# Tuning a minibinder against a putative molybdenum carrier

The target is a putative molybdenum carrier, or possibly one domain of it.

Target sequence: MQNFKIISGGQVGVDRFALDWAIKHNVPHGGWCPRGRRSEDGVIPTCYDLQETTSQSYKIRTRQNVSSSDGTLILTPSRELTGGSLLTRNYCIKLARPYLHLCPGDHWRDQIELFIKNNWIEVLNIAGPRDAADIEQFVYDVLDKVASAFAGAVALSDHA

Starting minibinder: NIIELRIQIARAKAAFQGYKAIIEEMLATGKASPEELANARRGYDESKKLIKELEQQLFEPLDQ

Predicted structure:
Amino acid sequence: MQNFKIISGGQVGVDRFALDWAIKHNVPHGGWCPRGRRSEDGVIPTCYDLQETTSQSYKIRTRQNVSSSDGTLILTPSRELTGGSLLTRNYCIKLARPYLHLCPGDHWRDQIELFIKNNWIEVLNIAGPRDAADIEQFVYDVLDKVASAFAGAVALSDHA
Amino acid sequence: NIIELRIQIARAKAAFQGYKAIIEEMLATGKASPEELANARRGYDESKKLIKELEQQLFEPLDQ
Repeated sequence: MQNFKIISGGQVGVDRFALDWAIKHNVPHGGWCPRGRRSEDGVIPTCYDLQETTSQSYKIRTRQNVSSSDGTLILTPSRELTGGSLLTRNYCIKLARPYLHLCPGDHWRDQIELFIKNNWIEVLNIAGPRDAADIEQFVYDVLDKVASAFAGAVALSDHA
Repeated sequence: NIIELRIQIARAKAAFQGYKAIIEEMLATGKASPEELANARRGYDESKKLIKELEQQLFEPLDQ
């Protein structure tokens, strides 16, 4: 029995792909969204088990998700970080929270294994762009690997 | 106040890293008793929870 959980901000794109993946695979999910369950495509559906911050700001809920996690995966189609993905990385640095940035062309499987084990991840924040249809399958492939890496990580799980 | 809260966060982070280091040594050597490992894990979990709670207190005043 592992206490592995996926969280995100519930925004369209990578955030939403991650929550959809978690629901499909019966992995606990959650995260923080803006007051009013605000997202680019309207009110975030109630099937996503998200908590609201007191603010409508995307920035504030992004900080809250980083702070509420043990580490963050940033998944983008290219190496350059912009917009919300850059903001997420900056919060990880400010809060001294581990993060890993991956693109589809990376040799990412071993990086995920080390990231989960070395940082004793139980709550994983997922971040990435809104316009991300071209990496949807990459997000699912990464999360499949995350799930297998977590199942193999026993050092600080419930067994301690 | 914010200064005291930031000091508390820094102390909680130091405790967190200390417990992590202790557990890493226990696992690498295999010499800790189950009770000693459980106590170190409890300290790790408590310090992790405290960091998150203190950060929430820091954010609330600044977000207003």

All structures and effects described here come from computation rather than experiment.

## The W120 patch and neighboring charges

The first mutant combines K20->R and L37->E, and the prediction is a large loss of binding. On binder helix 1, K20 lies against target W120 and hydrogen-bonds to the backbone of target N118, while L37 on helix 2 makes no lasting contact. Arginine keeps the charge but has a broader tip that may fit poorly. The mutant cannot be placed reliably on the target, and either mutation could be responsible.

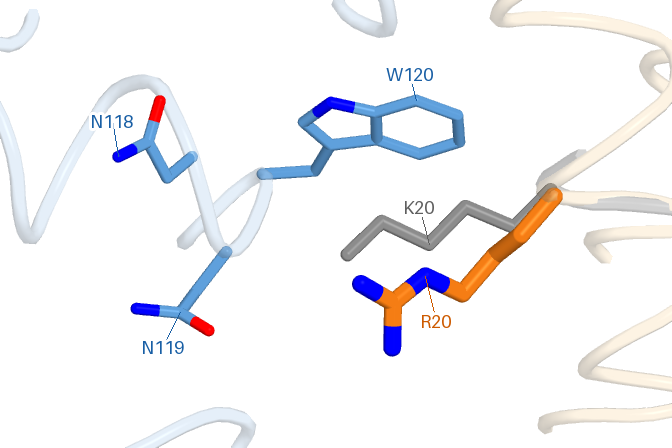
K20->R, overlaid on the earlier pose near target N118 and W120, with the old side chain gray, the new one orange and target residues blue. In every panel, a dashed line is a polar contact in that particular model; some don't hold up in repeat predictions, and the text doesn't count them.

Taken together, R41->M and F59->T appear in the model to disfavor binding strongly. Both sit on helix 2, where R41 forms a salt bridge with target E122 and touches A160, and F59 rests against target R63, S67 and L95. Methionine has no charge and threonine cannot cover a ring's area, which may be why no dependable binding mode emerges.

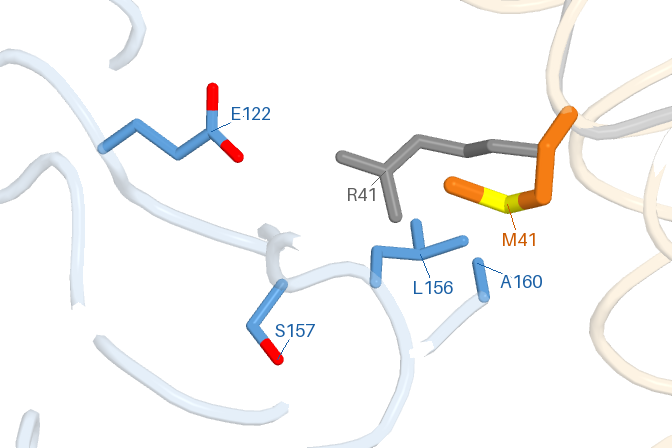
R41->M, overlaid on the earlier pose near target E122 and A160.

Introducing R41->V and L62->E sharply lowers predicted affinity, leaving the binder's placement uncertain. Valine cannot pair with target E122 and is a poor helix former. L62, near the end of helix 2, has no regular partner, but its replacement could also contribute.

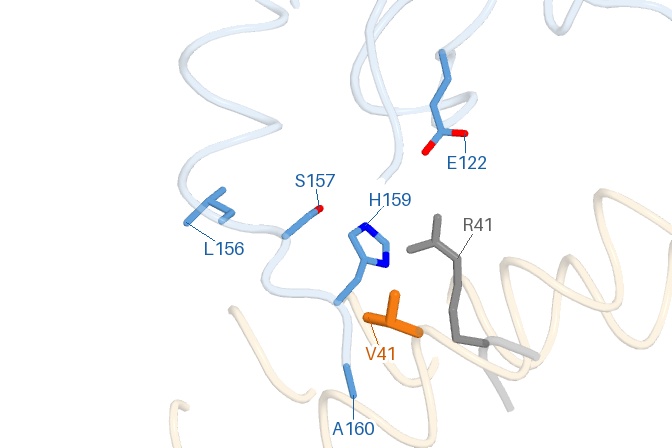
R41->V, with target E122, L156 and A160.

Predicted binding after L27->V and I51->E is worse than that of the running best. Neither residue at 27 holds a contact. On helix 2, I51 only grazes target R97, whereas E51 forms a salt bridge with it. However, binder K48 loses its bridge to E122, and K52 and E55 lose hydrogen bonds to target S68 and S67. The new ion pair seems not to repay those losses.

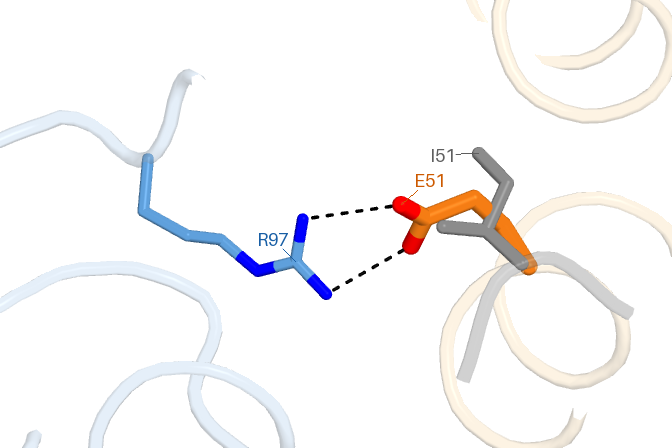
I51->E, with target R97.

For the mutant with R41->E and K52->A, computed affinity is far lower, and no trustworthy complex forms. Position 41 now offers an acid to the acidic target E122. Alanine cannot reproduce K52's salt bridge to target D70, or its packing and backbone hydrogen bond at S68. Removing two positive charges opposite acids is a plausible cause.

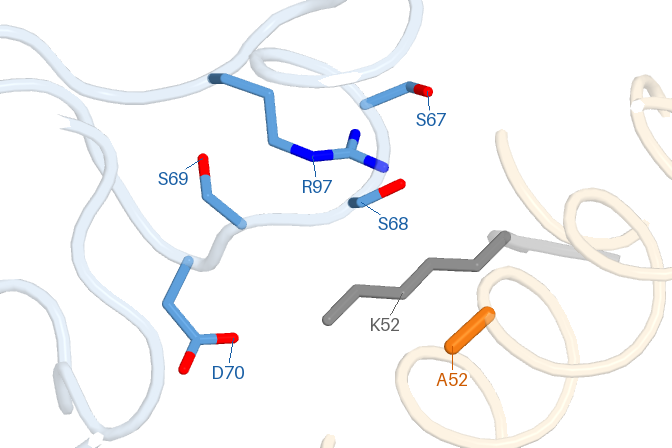
K52->A, with target S68 and D70.

## Helix 1 beside L95 and A96

Next come I3->R and K13->I, and the predicted call is enhanced binding. Position 3 stays out of contact. K13 hydrogen-bonds to the backbone of target L95 but holds a positive charge near R97, while I13 just brushes target A96. Relief of repulsion may outweigh the lost hydrogen bond, although R3 could contribute. Both mutations are carried into the new running best.

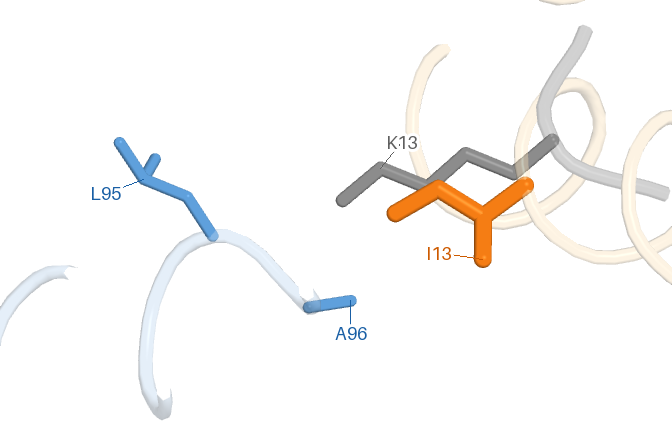
K13->I, with target L95 and A96.

## Around W120, R97 and R63

As a pair, E24->V and Y44->M appear to disfavor modelled binding heavily. Binder E24 and Y44 press on target W120 from separate helices. Valine has less reach than glutamate, and methionine lacks tyrosine's flat ring, so a poorer seat for the tryptophan may explain why the pose becomes unreliable.

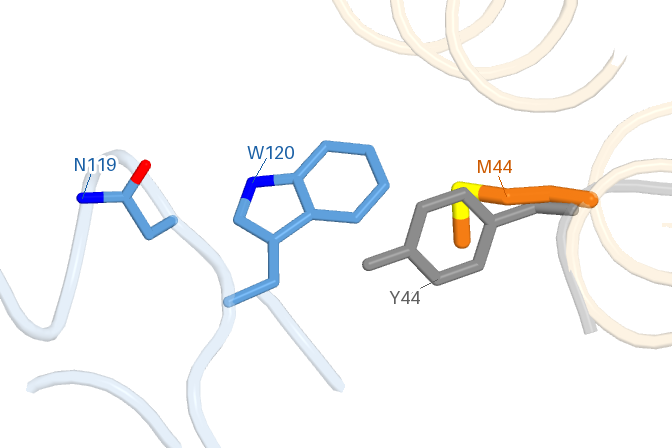
Y44->M, overlaid on the earlier pose near target N119 and W120.

Putting L27->P and E55->K into the binder greatly lowers its expected affinity, with no credible pose. L27 only skims target L156, but proline can disrupt helix 1. E55 hydrogen-bonds to target S67 and pairs with R97, which lysine would repel. Either could suffice.

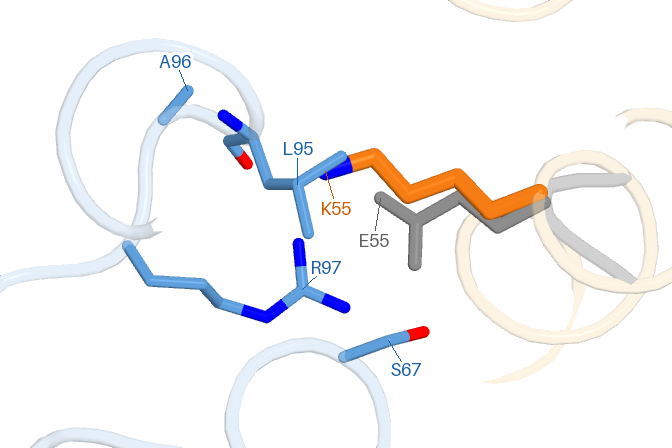
E55->K, overlaid on the earlier pose near target S67 and R97.

After I23->S and P34->K, predicted binding is much worse than that of the running best, and the arrangement is unresolved. Binder I23 supplies nonpolar surface to target W120, which a small, polar serine probably cannot replace. P34 has no stable contact, though it may help start helix 2.

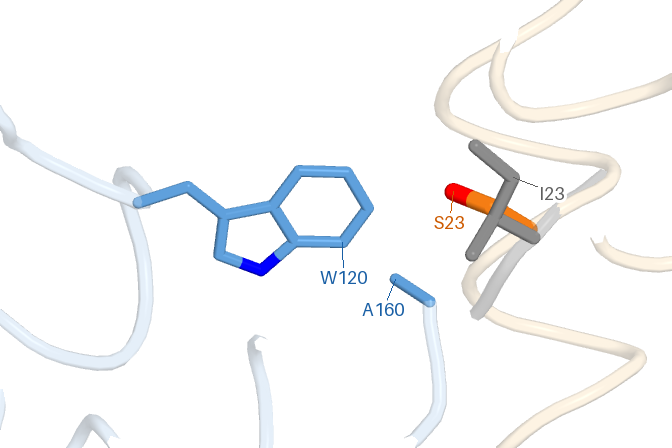
I23->S, overlaid on the earlier pose near target W120 and A160.

The mutant carrying L27->W and D63->L has lower predicted affinity than the running best. W27 trades leucine's faint touch on target L156 for packing against W120. At the end of helix 2, however, L63 gives up the aspartate's contact with target I60 and its salt bridge to target R63. That loss may exceed whatever the new ring offers.

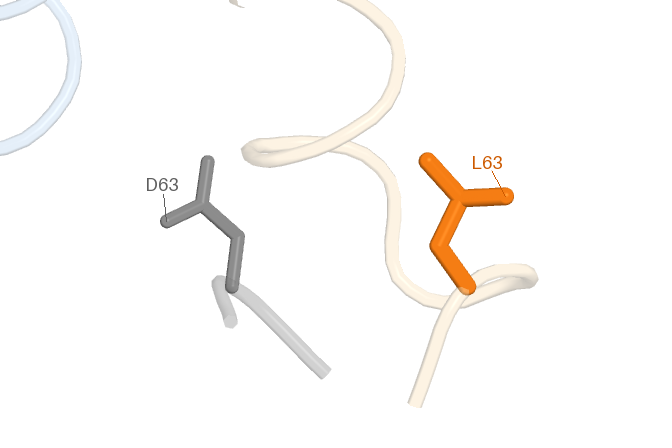
D63->L, with the old binder overlaid on the new pose and no target residue near enough to draw.

## The A96 contact and helix 2

With I13->L and A40->S, the prediction is improved binding. Where I13 only brushes target A96, L13 settles against it. Leucine branches farther from the backbone and suits helices better, so it may meet this small nonpolar residue more comfortably. Position 40 makes no contact before or after, but its share cannot be separated. Both mutations join the running best.

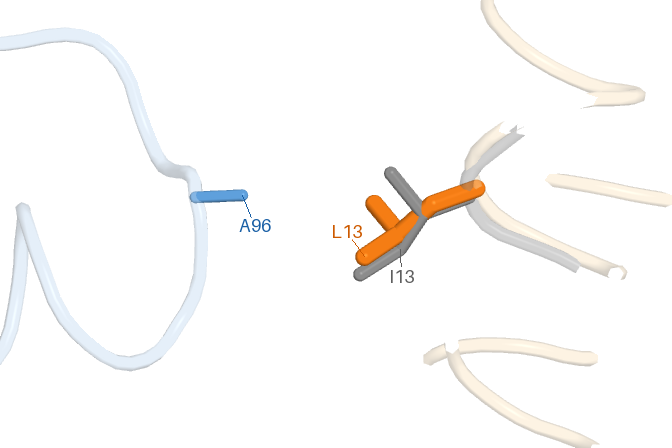
I13->L, with target A96.

Together, D45->Y and L62->E appear to weaken computed binding severely, leaving no reliable pose. Neither original residue on helix 2 holds on to the target, so lost contacts do not explain the result.

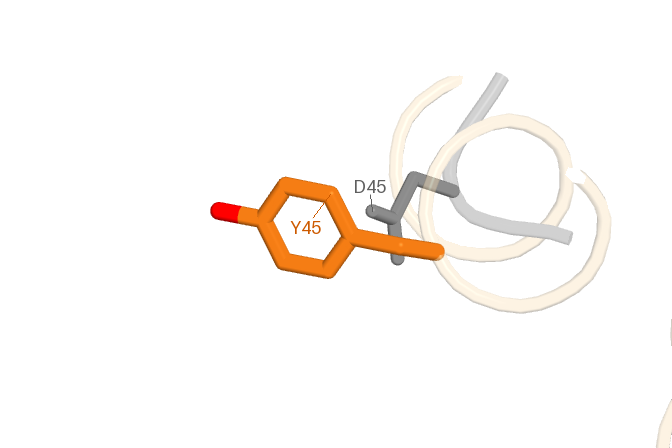
D45->Y, with no target residue near enough to draw.

Introducing L13->I with D45->Y lowers predicted affinity steeply, again without a convincing complex. The reversion replaces the leucine that rests on target A96, but an earlier running best accommodated I13. Suspicion therefore falls more on Y45, perhaps through its bulk beside binder Y44 or the loss of the aspartate's charge.

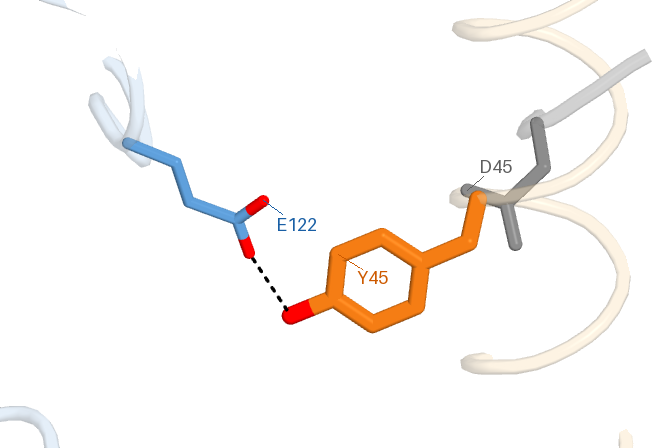
D45->Y, with target E122.

Modelled binding after Y44->V and D63->E falls far below that of the running best, and the pose is in doubt. Valine removes the ring lying on target W120. Glutamate keeps the charge that pairs with target R63, though its extra length could disturb the fit by I60. Both replacements of Y44 have now fared badly, suggesting that the ring matters, although neither comes alone.

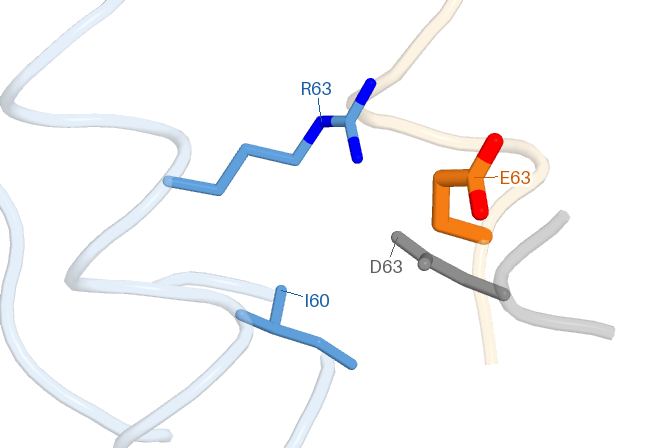
D63->E, with target I60 and R63.

## The margins of the interface

For R11->E with L27->M, predicted affinity is similar to that of the running best. Neither helix 1 position engages the target consistently, before or after, which probably explains why even a charge reversal passes unnoticed. Neither mutation is kept.

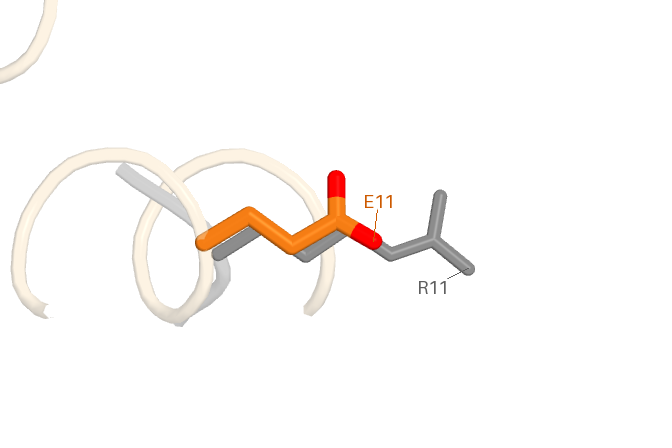
R11->E, with no target residue near enough to draw.

Pairing F16->K with L27->M is predicted to leave binding about unchanged. Neither phenylalanine nor lysine at 16 on helix 1 has a steady target partner, nor does M27. The ring appears dispensable here, and the running best stands.

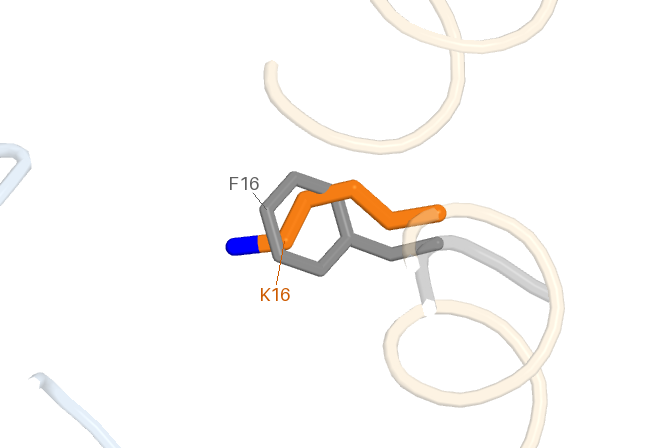
F16->K, with no target residue near enough to draw.

In combination, I23->A and D45->Y appear to disfavor predicted binding strongly, and no clear pose survives. Alanine removes most of the side chain that meets target W120, but the already suspect Y45 clouds the interpretation.

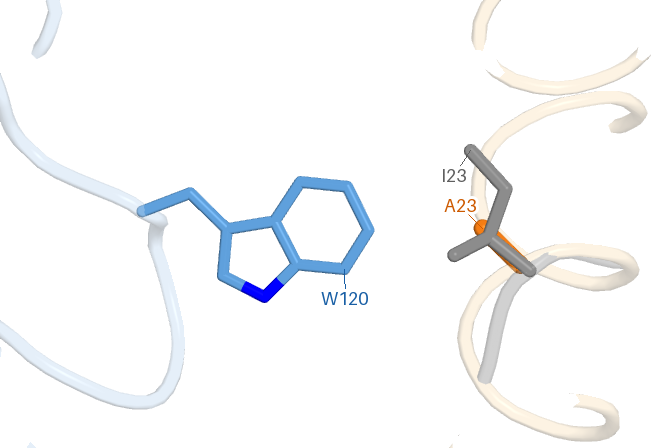
I23->A, overlaid on the earlier pose near target W120.

Introducing I23->A with K31->I cuts expected affinity drastically, again with uncertain placement. K31 lies in the loop between the binder's helices and has no regular target contact. A third poor result with a small residue at 23, each with a different companion, suggests that target W120 needs the isoleucine's bulk.

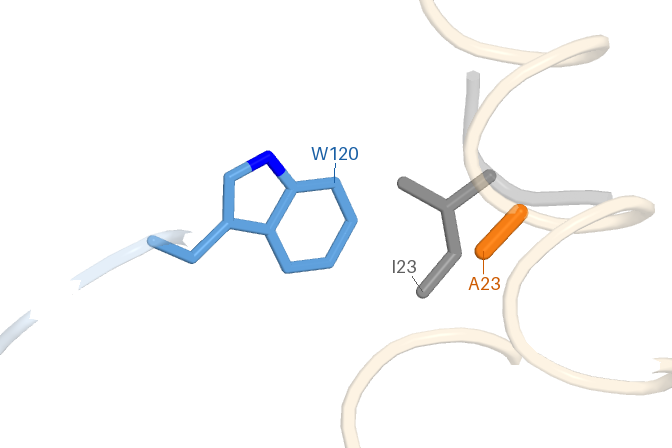
I23->A, overlaid on the earlier pose beside target W120.

Predicted binding after L27->M and L62->E is worse than that of the running best. Neither position holds a contact in either form, but binder D63 no longer rests against target I60. Since M27 appears in two neutral mutants, E62 is the likelier cause, perhaps by unsettling the end of helix 2.

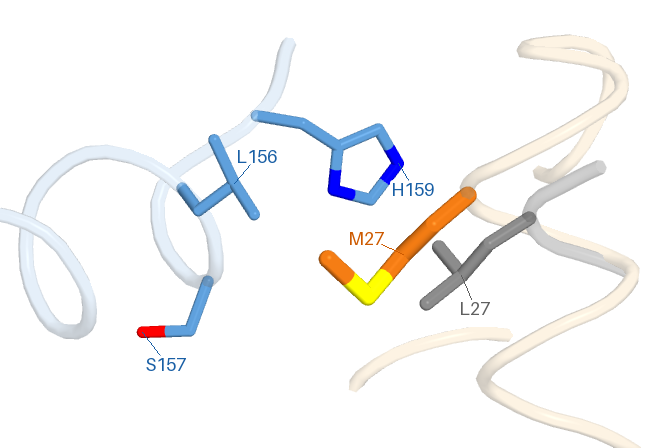
L27->M, with target L156, S157 and H159.

## The whole interface

The best design overall carries I3->R, K13->L (by way of isoleucine) and A40->S. Its predicted binding is far better than the starting design's, and its interface is modelled with confidence.

Final minibinder: NIRELRIQIARALAAFQGYKAIIEEMLATGKASPEELANSRRGYDESKKLIKELEQQLFEPLDQ

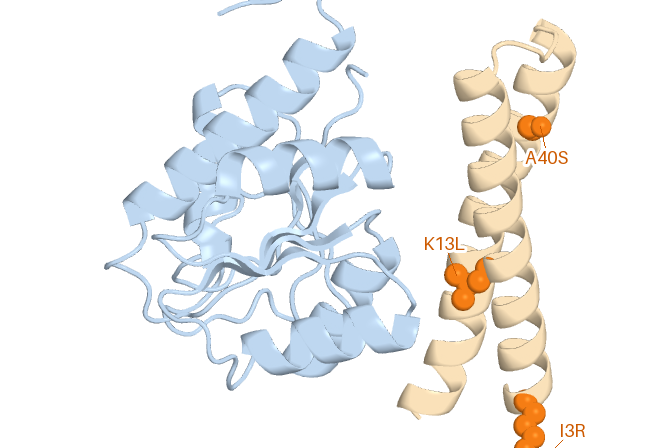
The final complex, with the target pale blue, the binder pale orange and side chains that differ from the start as orange spheres.

The predictions favor surrounding target W120 with binder K20, I23, E24 and Y44, with K20 also hydrogen-bonding to the N118 backbone. The evidence best supports a bulky nonpolar residue at 23 and an aromatic ring at 44. At 13, they favor an uncharged side chain, preferably leucine against target A96, over a lysine near R97.

Along helix 2, they favor complementary charges: K48 and K52 for target D70, E55 for R97, and D63 for target R63. E55 and Q56 hydrogen-bond to target S67, Q56 also reaches target Q64, and F59 provides a broad ring against target R63, S67 and L95. R41 has no steady contact in the final model, yet every mutant replacing it fares badly, so it is safer kept.

Because the mutations all come in pairs, individual roles remain inferences. With that caution, the predictions argue against shrinking the side chains around target W120, placing like charges face to face, putting proline inside a helix, and using tyrosine at 45 or glutamate at 62. Binder positions 11 and 16 look tolerant, as does methionine at 27, while a new contact is a poor bargain when established ones are lost with it.